# Substitutions in a minibinder against a DWNN domain-containing protein

The starting design was a helical minibinder of 93 residues with no reliably predicted way of sitting on its target, a DWNN domain-containing protein from *Gouania willdenowi*. All structures and binding effects described here were computed rather than measured.

Target sequence, possibly one domain of the protein: MAHIHYKFSSKLSYATVVFDSPHITLSDLKNQIMGREKLRAADCDLQITSAQTKEEYTDDNDLIPKGSSVIVRRIPIIGGRSKSSKTHKV

Starting binder sequence: SKKLIRRQKRIARKVLRFLIRAVKKVKNSKEAREFRVAVKKLKKIYKALLKNPSKFEEFRIEATDIMFNYEKEIKEALGVSSKELMKELQSVN

Predicted starting complex, target first:
Amino acid sequence: MAHIHYKFSSKLSYATVVFDSPHITLSDLKNQIMGREKLRAADCDLQITSAQTKEEYTDDNDLIPKGSSVIVRRIPIIGGRSKSSKTHKV
Amino acid sequence: SKKLIRRQKRIARKVLRFLIRAVKKVKNSKEAREFRVAVKKLKKIYKALLKNPSKFEEFRIEATDIMFNYEKEIKEALGVSSKELMKELQSVN
Repeated sequence: MAHIHYKFSSKLSYATVVFDSPHITLSDLKNQIMGREKLRAADCDLQITSAQTKEEYTDDNDLIPKGSSVIVRRIPIIGGRSKSSKTHKV
Repeated sequence: SKKLIRRQKRIARKVLRFLIRAVKKVKNSKEAREFRVAVKKLKKIYKALLKNPSKFEEFRIEATDIMFNYEKEIKEALGVSSKELMKELQSVN
């Protein structure tokens, strides 16, 4: 039984994602966090940062080892600076 | 630009004051304690921003996370949504 510990930057306590492998992909981790927190991908994205290395995980296929701690920040899609390829103006 | 830095500091102060007002009015609960701690952390980032304008993006992201995570507490405390202020914060270039 493997764990990733995550904390929203503005929260005090960590929560846990549980899985059955030595690693979890970034994509799967985001999906599990969004499901647990009842967030929708249409409403926000997640910035995931390793608490150990301080580097952001950016590739959906990045492997995050069991026992890692991550800091989670919600990136808003609402607002005047949201990006869409169909609405981009020159 | 010096105009942009002034706008960044103005919106950051406006957001911090809004959140401090909410913290002062929120009912005691586990979530309220977490909210107070989060705003205290944001205040430290604000102080760093006053010395180093490159800290504005850190402030923007953290303040936005607070407004998302404590929207219920803010609404209950102040009777207003944080959504308009969040849009204003995001609009600073």

Each variant was made from the running best, initially this starting design.

## D65L

The binder's Asp65, on helix 3, had no assignable contacts when it was changed to leucine. Binding was expected to decrease relative to the starting design. The variant also lacked a dependable pose, so contacts could not explain the loss.

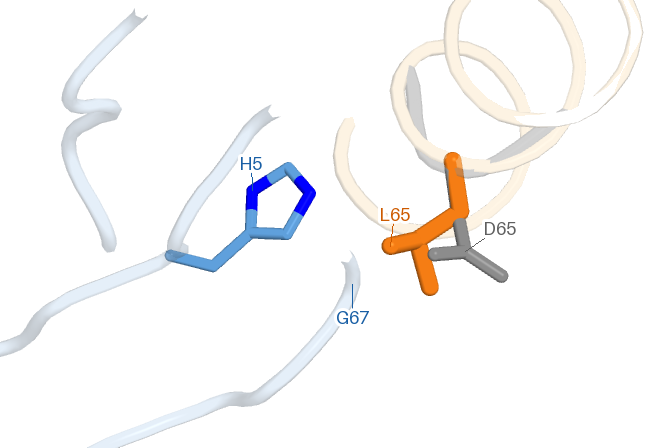
D65L near target His5 and Gly67, with the old binder laid onto the new pose (old side chain gray, new one orange, target residues blue). Dashes in these pictures mark polar contacts in a single prediction; the description keeps to bonds found in a majority of the models.

## I61L

Leucine replaced the binder's Ile61, another helix 3 residue without established contacts. Predicted binding improved, and this variant became the running best. The binder now had a defined pose, with Leu61 grazing target Arg73. So light a contact explains little, but leucine suits helices better than β-branched isoleucine and may have steadied this one.

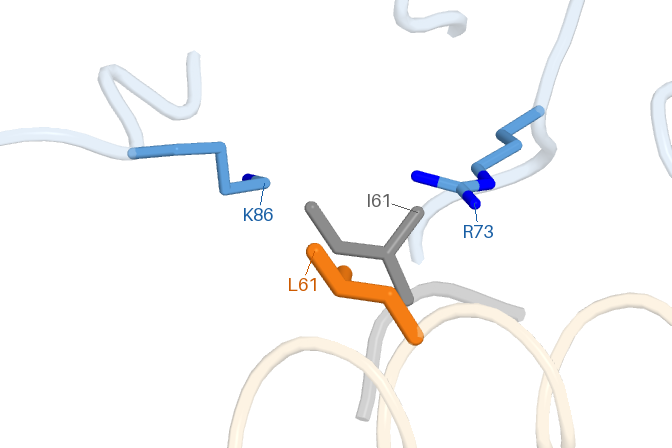
I61L with target Arg73 and Lys86.

## L61V

The binder's new Leu61, just within reach of target Arg73, was shortened to valine. This impaired predicted binding, so leucine stayed. The pose became uncertain again, consistent with β-branching being unfavorable here, since valine shares that feature with isoleucine.

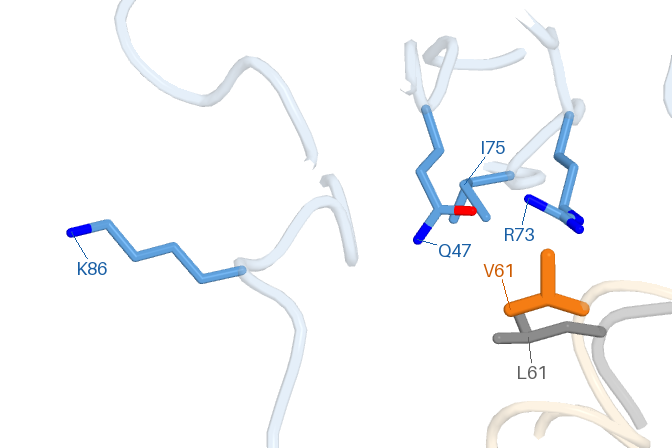
L61V with target Gln47, Arg73, Ile75 and Lys86.

## N69H

Histidine replaced the binder's Asn69, which lay against target Phe8 and Lys11 and hydrogen-bonded to Ser10. Binding was expected to fall far below the running best. No reliable pose remained, perhaps because the larger ring could not fit where the compact amide had bonded.

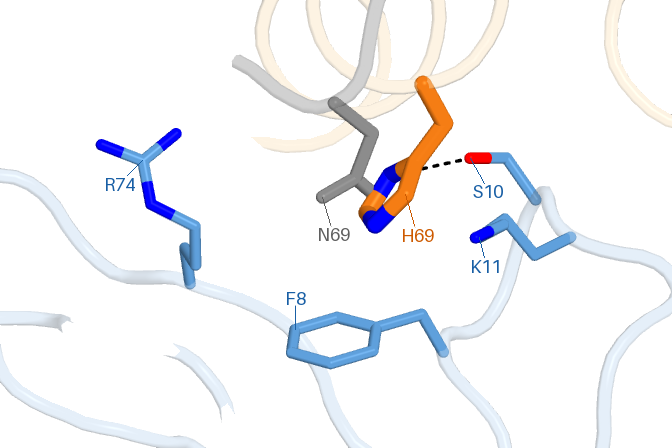
N69H with target Phe8, Ser10, Lys11 and Arg74.

## D65E

In the running best, binder Asp65 hydrogen-bonded to the backbone of target Ser10 and Arg74 and to the Ser10 side chain, while resting on Arg73. With glutamate there, predicted binding deteriorated sharply, and the pose was lost. The charge was unchanged, which suggests that the extra methylene carried the carboxylate past its partners.

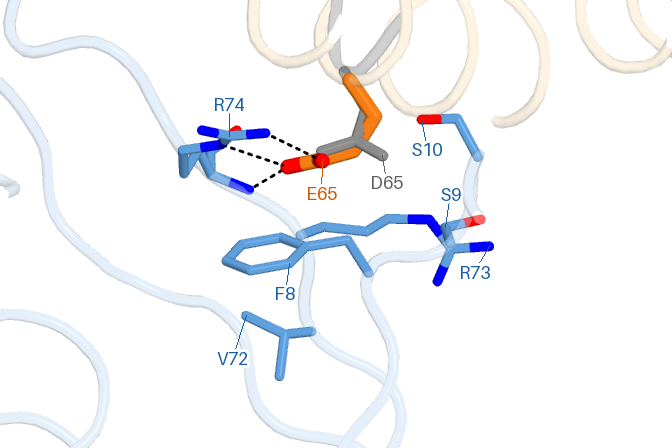
D65E with target Ser9, Ser10, Arg73 and Arg74.

## E62A, F68M and Y70G

Three helix 3 residues changed together, to alanine, methionine and glycine respectively. Binder Glu62 had hydrogen-bonded to target Ser9 and formed a salt bridge with Arg73. Binder Phe68 had covered target Arg74 and Pro76, while binder Tyr70 touched target Ser10 and Lys11 and bonded to the Ser10 backbone.

The combination greatly impaired modelled binding and left no trustworthy pose. Lost polar bonds and a helix-weakening glycine were plausible causes, but their effects could not be separated.

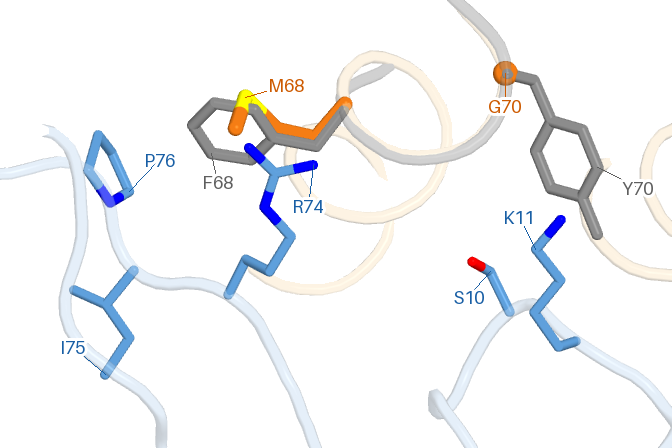
F68M and Y70G, with the variant laid onto the earlier pose, near target Ser10, Lys11, Arg74 and Pro76.

## A38N, L61D and F68L

The binder's Ala38, on helix 2 against target Ser10, became asparagine. Its Leu61, near target Arg73, became aspartate, and its Phe68, over target Arg74 and Pro76, became leucine. Binding was expected to decrease steeply. The binder could no longer be placed with confidence, and no single substitution could be blamed.

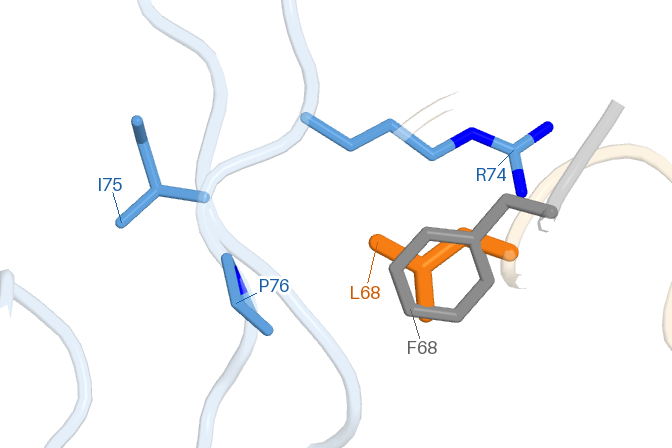
F68L with target Arg74, Ile75 and Pro76.

## E62A

This variant changed only binder Glu62, the partner of target Ser9 and Arg73, to alanine. Predicted binding deteriorated severely, and no dependable pose emerged. A methyl group can supply neither a hydrogen bond nor a salt bridge, so these interactions probably helped anchor helix 3.

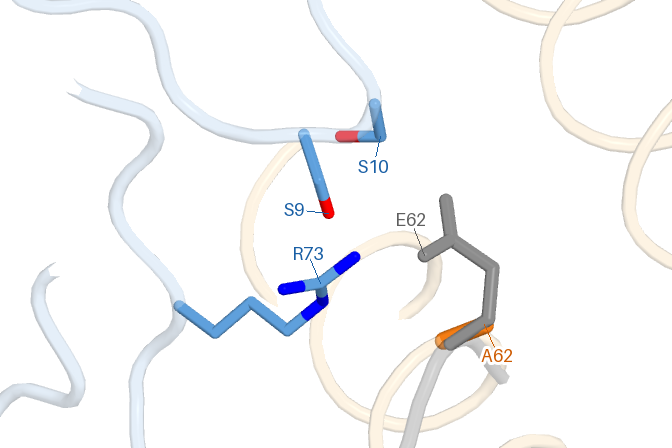
E62A with target Ser9, Ser10 and Arg73.

## F68E

Glutamate replaced binder Phe68, whose ring lay on target Arg74 and Pro76. The substitution impaired predicted binding. Glu68 still touched Arg74 but no longer met Pro76. Binder Asp65 gained a salt bridge with target Arg74 while losing its bond to that residue's backbone and its contact with Arg73, and binder Tyr70 stopped packing against target Ser10. The new charge pair apparently did not repay these losses.

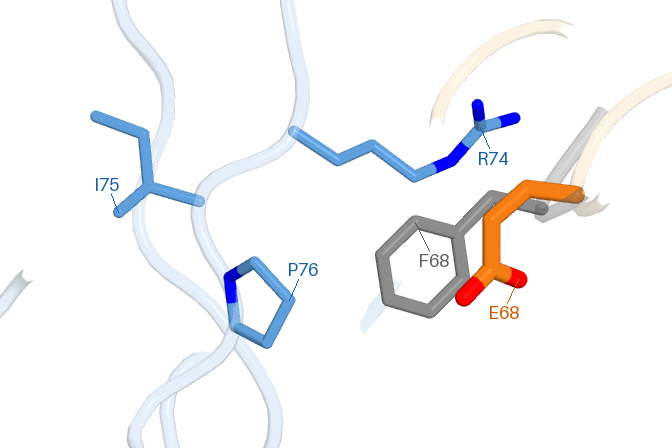
F68E with target Arg74, Ile75 and Pro76.

## V37L, L61N and D65E

Binder Val37, on helix 2 against target Leu12, became leucine, and binder Leu61, beside target Arg73, became asparagine. Binder Asp65, bonded to target Ser10 and Arg74, became glutamate. Binding was expected to drop greatly, and the pose was unresolved. D65E alone had done similar damage, so the other substitutions could not be judged.

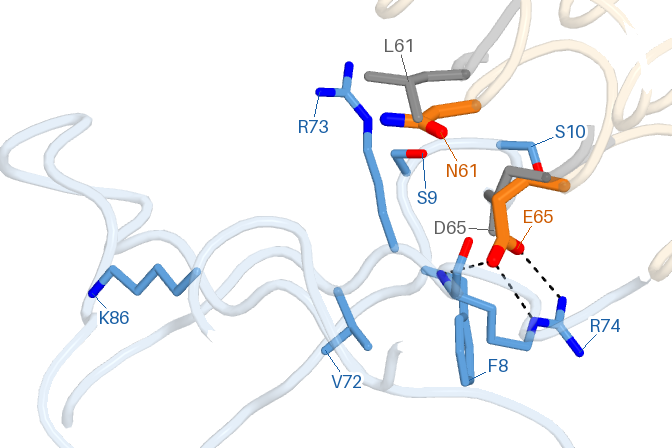
D65E and L61N with target Ser9, Ser10, Arg73, Arg74 and Lys86.

## F68L, S82A and K87V

Leucine replaced binder Phe68 over target Arg74 and Pro76. On the binder's helix 4, Ser82 and Lys87, neither in steady contact with the target, became alanine and valine. Predicted binding improved, and all three joined I61L in the running best.

Leu68 kept both packing partners and hydrogen-bonded through its own backbone to target Arg74. Binder Val87 brushed target Ile78, and binder Leu61 settled against target Arg73. A closer overall fit may have helped, though no substitution could be credited alone.

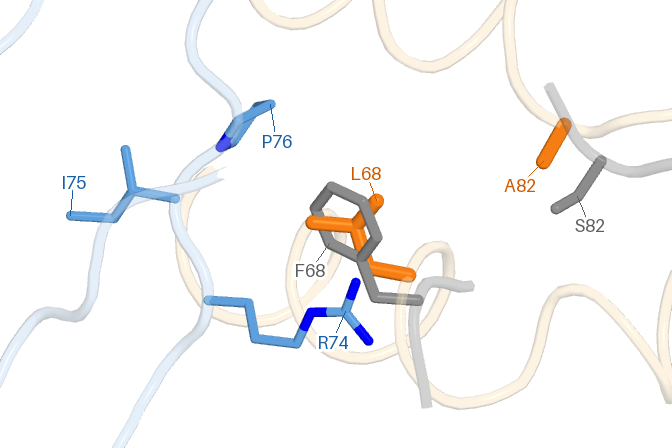
F68L and S82A with target Arg74, Ile75 and Pro76.

## Q90N

The binder's Gln90, on helix 4 against target Pro76 and Ile78, was shortened to asparagine. This hardly moved predicted binding, and glutamine was retained. Asn90 touched only Ile78, suggesting that this position's contact with Pro76 was dispensable.

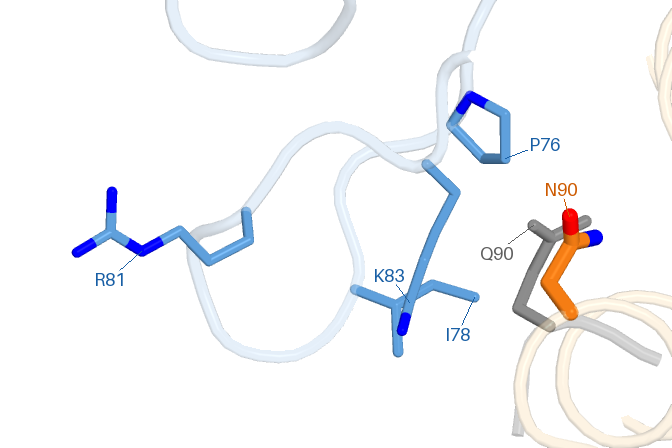
Q90N with target Pro76, Ile78, Arg81 and Lys83.

## L68Q

Glutamine replaced binder Leu68, which rested on target Arg74 and Pro76 and bonded to the former. Binding was expected to decrease relative to the running best. Gln68 touched both residues and hydrogen-bonded to the Arg74 backbone, but binder Met86 lost contact with target Pro76. Together with F68E, this suggested that the proline ring and the arginine's hydrocarbon stem favor a nonpolar partner at position 68.

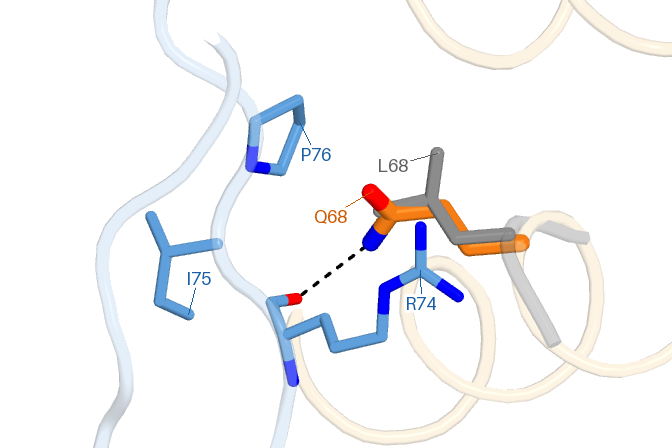
L68Q with target Arg74, Ile75 and Pro76.

## E62H

Binder Glu62, still paired with target Ser9 and Arg73, became histidine. Modelled binding deteriorated greatly. His62 leaned on target Ser10 and made neither polar interaction. The binder's Lys41 also lost its bond to target Ser9, and its Asp65 and Met86 came away from target Arg73 and Pro76 respectively. As with E62A, the missing carboxylate was the likely cause.

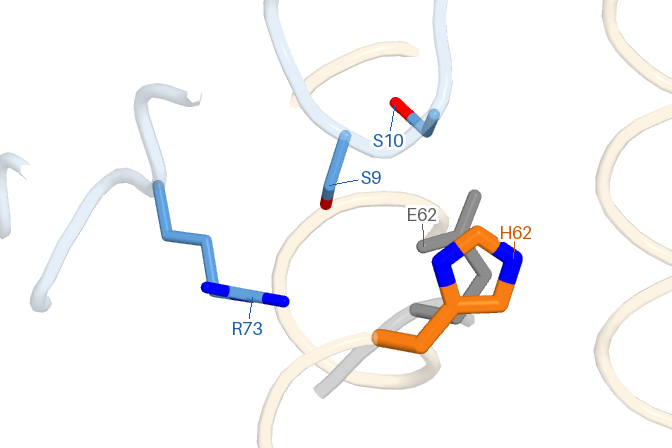
E62H with target Ser9, Ser10 and Arg73.

## T64N

The binder's Thr64, on helix 3 against target Pro76, became asparagine. This greatly improved predicted binding and gave a new running best.

Asn64 still touched Pro76, so its own contacts did not explain the gain. Elsewhere, binder Leu61 moved from target Arg73 to Gln47, and binder Ile66 met target Ser10. The binder's Tyr70 and Gln90 released target Lys11 and Pro76 respectively. Removing a β-branched residue may have let the helix seat more favorably.

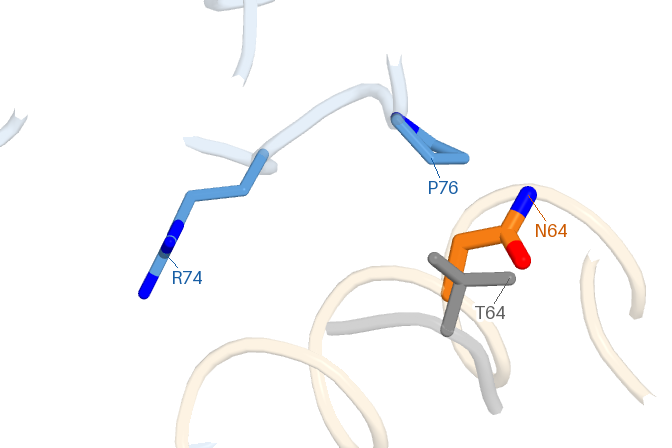
T64N with target Arg74 and Pro76.

## E34K

Lysine replaced binder Glu34, which lay on helix 2 against target Leu12. Binding was expected to decrease sharply, and no reliable pose remained. A contact with leucine does not explain this, but the reversed charge may have been repelled by nearby target Lys11 or by the binder's own basic residues.

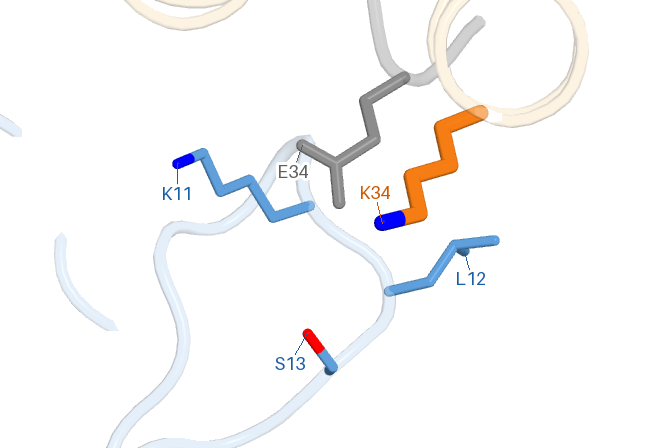
E34K with target Lys11, Leu12 and Ser13.

## The final design

The overall best was the T64N variant, which also carried I61L, F68L, S82A and K87V. It had a confidently modelled interface and was predicted to bind far better than the starting design.

Final sequence: SKKLIRRQKRIARKVLRFLIRAVKKVKNSKEAREFRVAVKKLKKIYKALLKNPSKFEEFRLEANDIMLNYEKEIKEALGVSAKELMVELQSVN

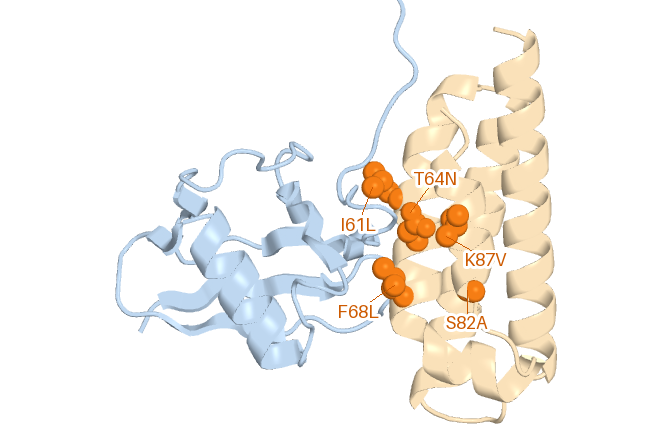
The final complex, with the target pale blue, the binder pale orange and side chains that differ from the start as orange spheres.

## What this target wants from a binder

The predictions favored a precise polar core on binder helix 3, facing the target's Ser9 to Lys11 loop and the strand bearing Arg73 and Arg74. That meant a carboxylate at binder position 62, the short aspartate at 65 and a compact amide at 69.

Around this core, they favored leucine at 61, asparagine at 64 and a nonpolar side chain at 68, over target Pro76. The binder's Glu34, Ala38, Lys41, Ile66 and Tyr70 lined the target loop, and its Met86, Val87 and Gln90 covered target Pro76 and Ile78, although most of these were never tested alone.

The predictions argued against removing the acid at 62, lengthening it at 65, placing histidine at 69, making 68 polar, reversing the charge at 34 and using β-branched residues at 61.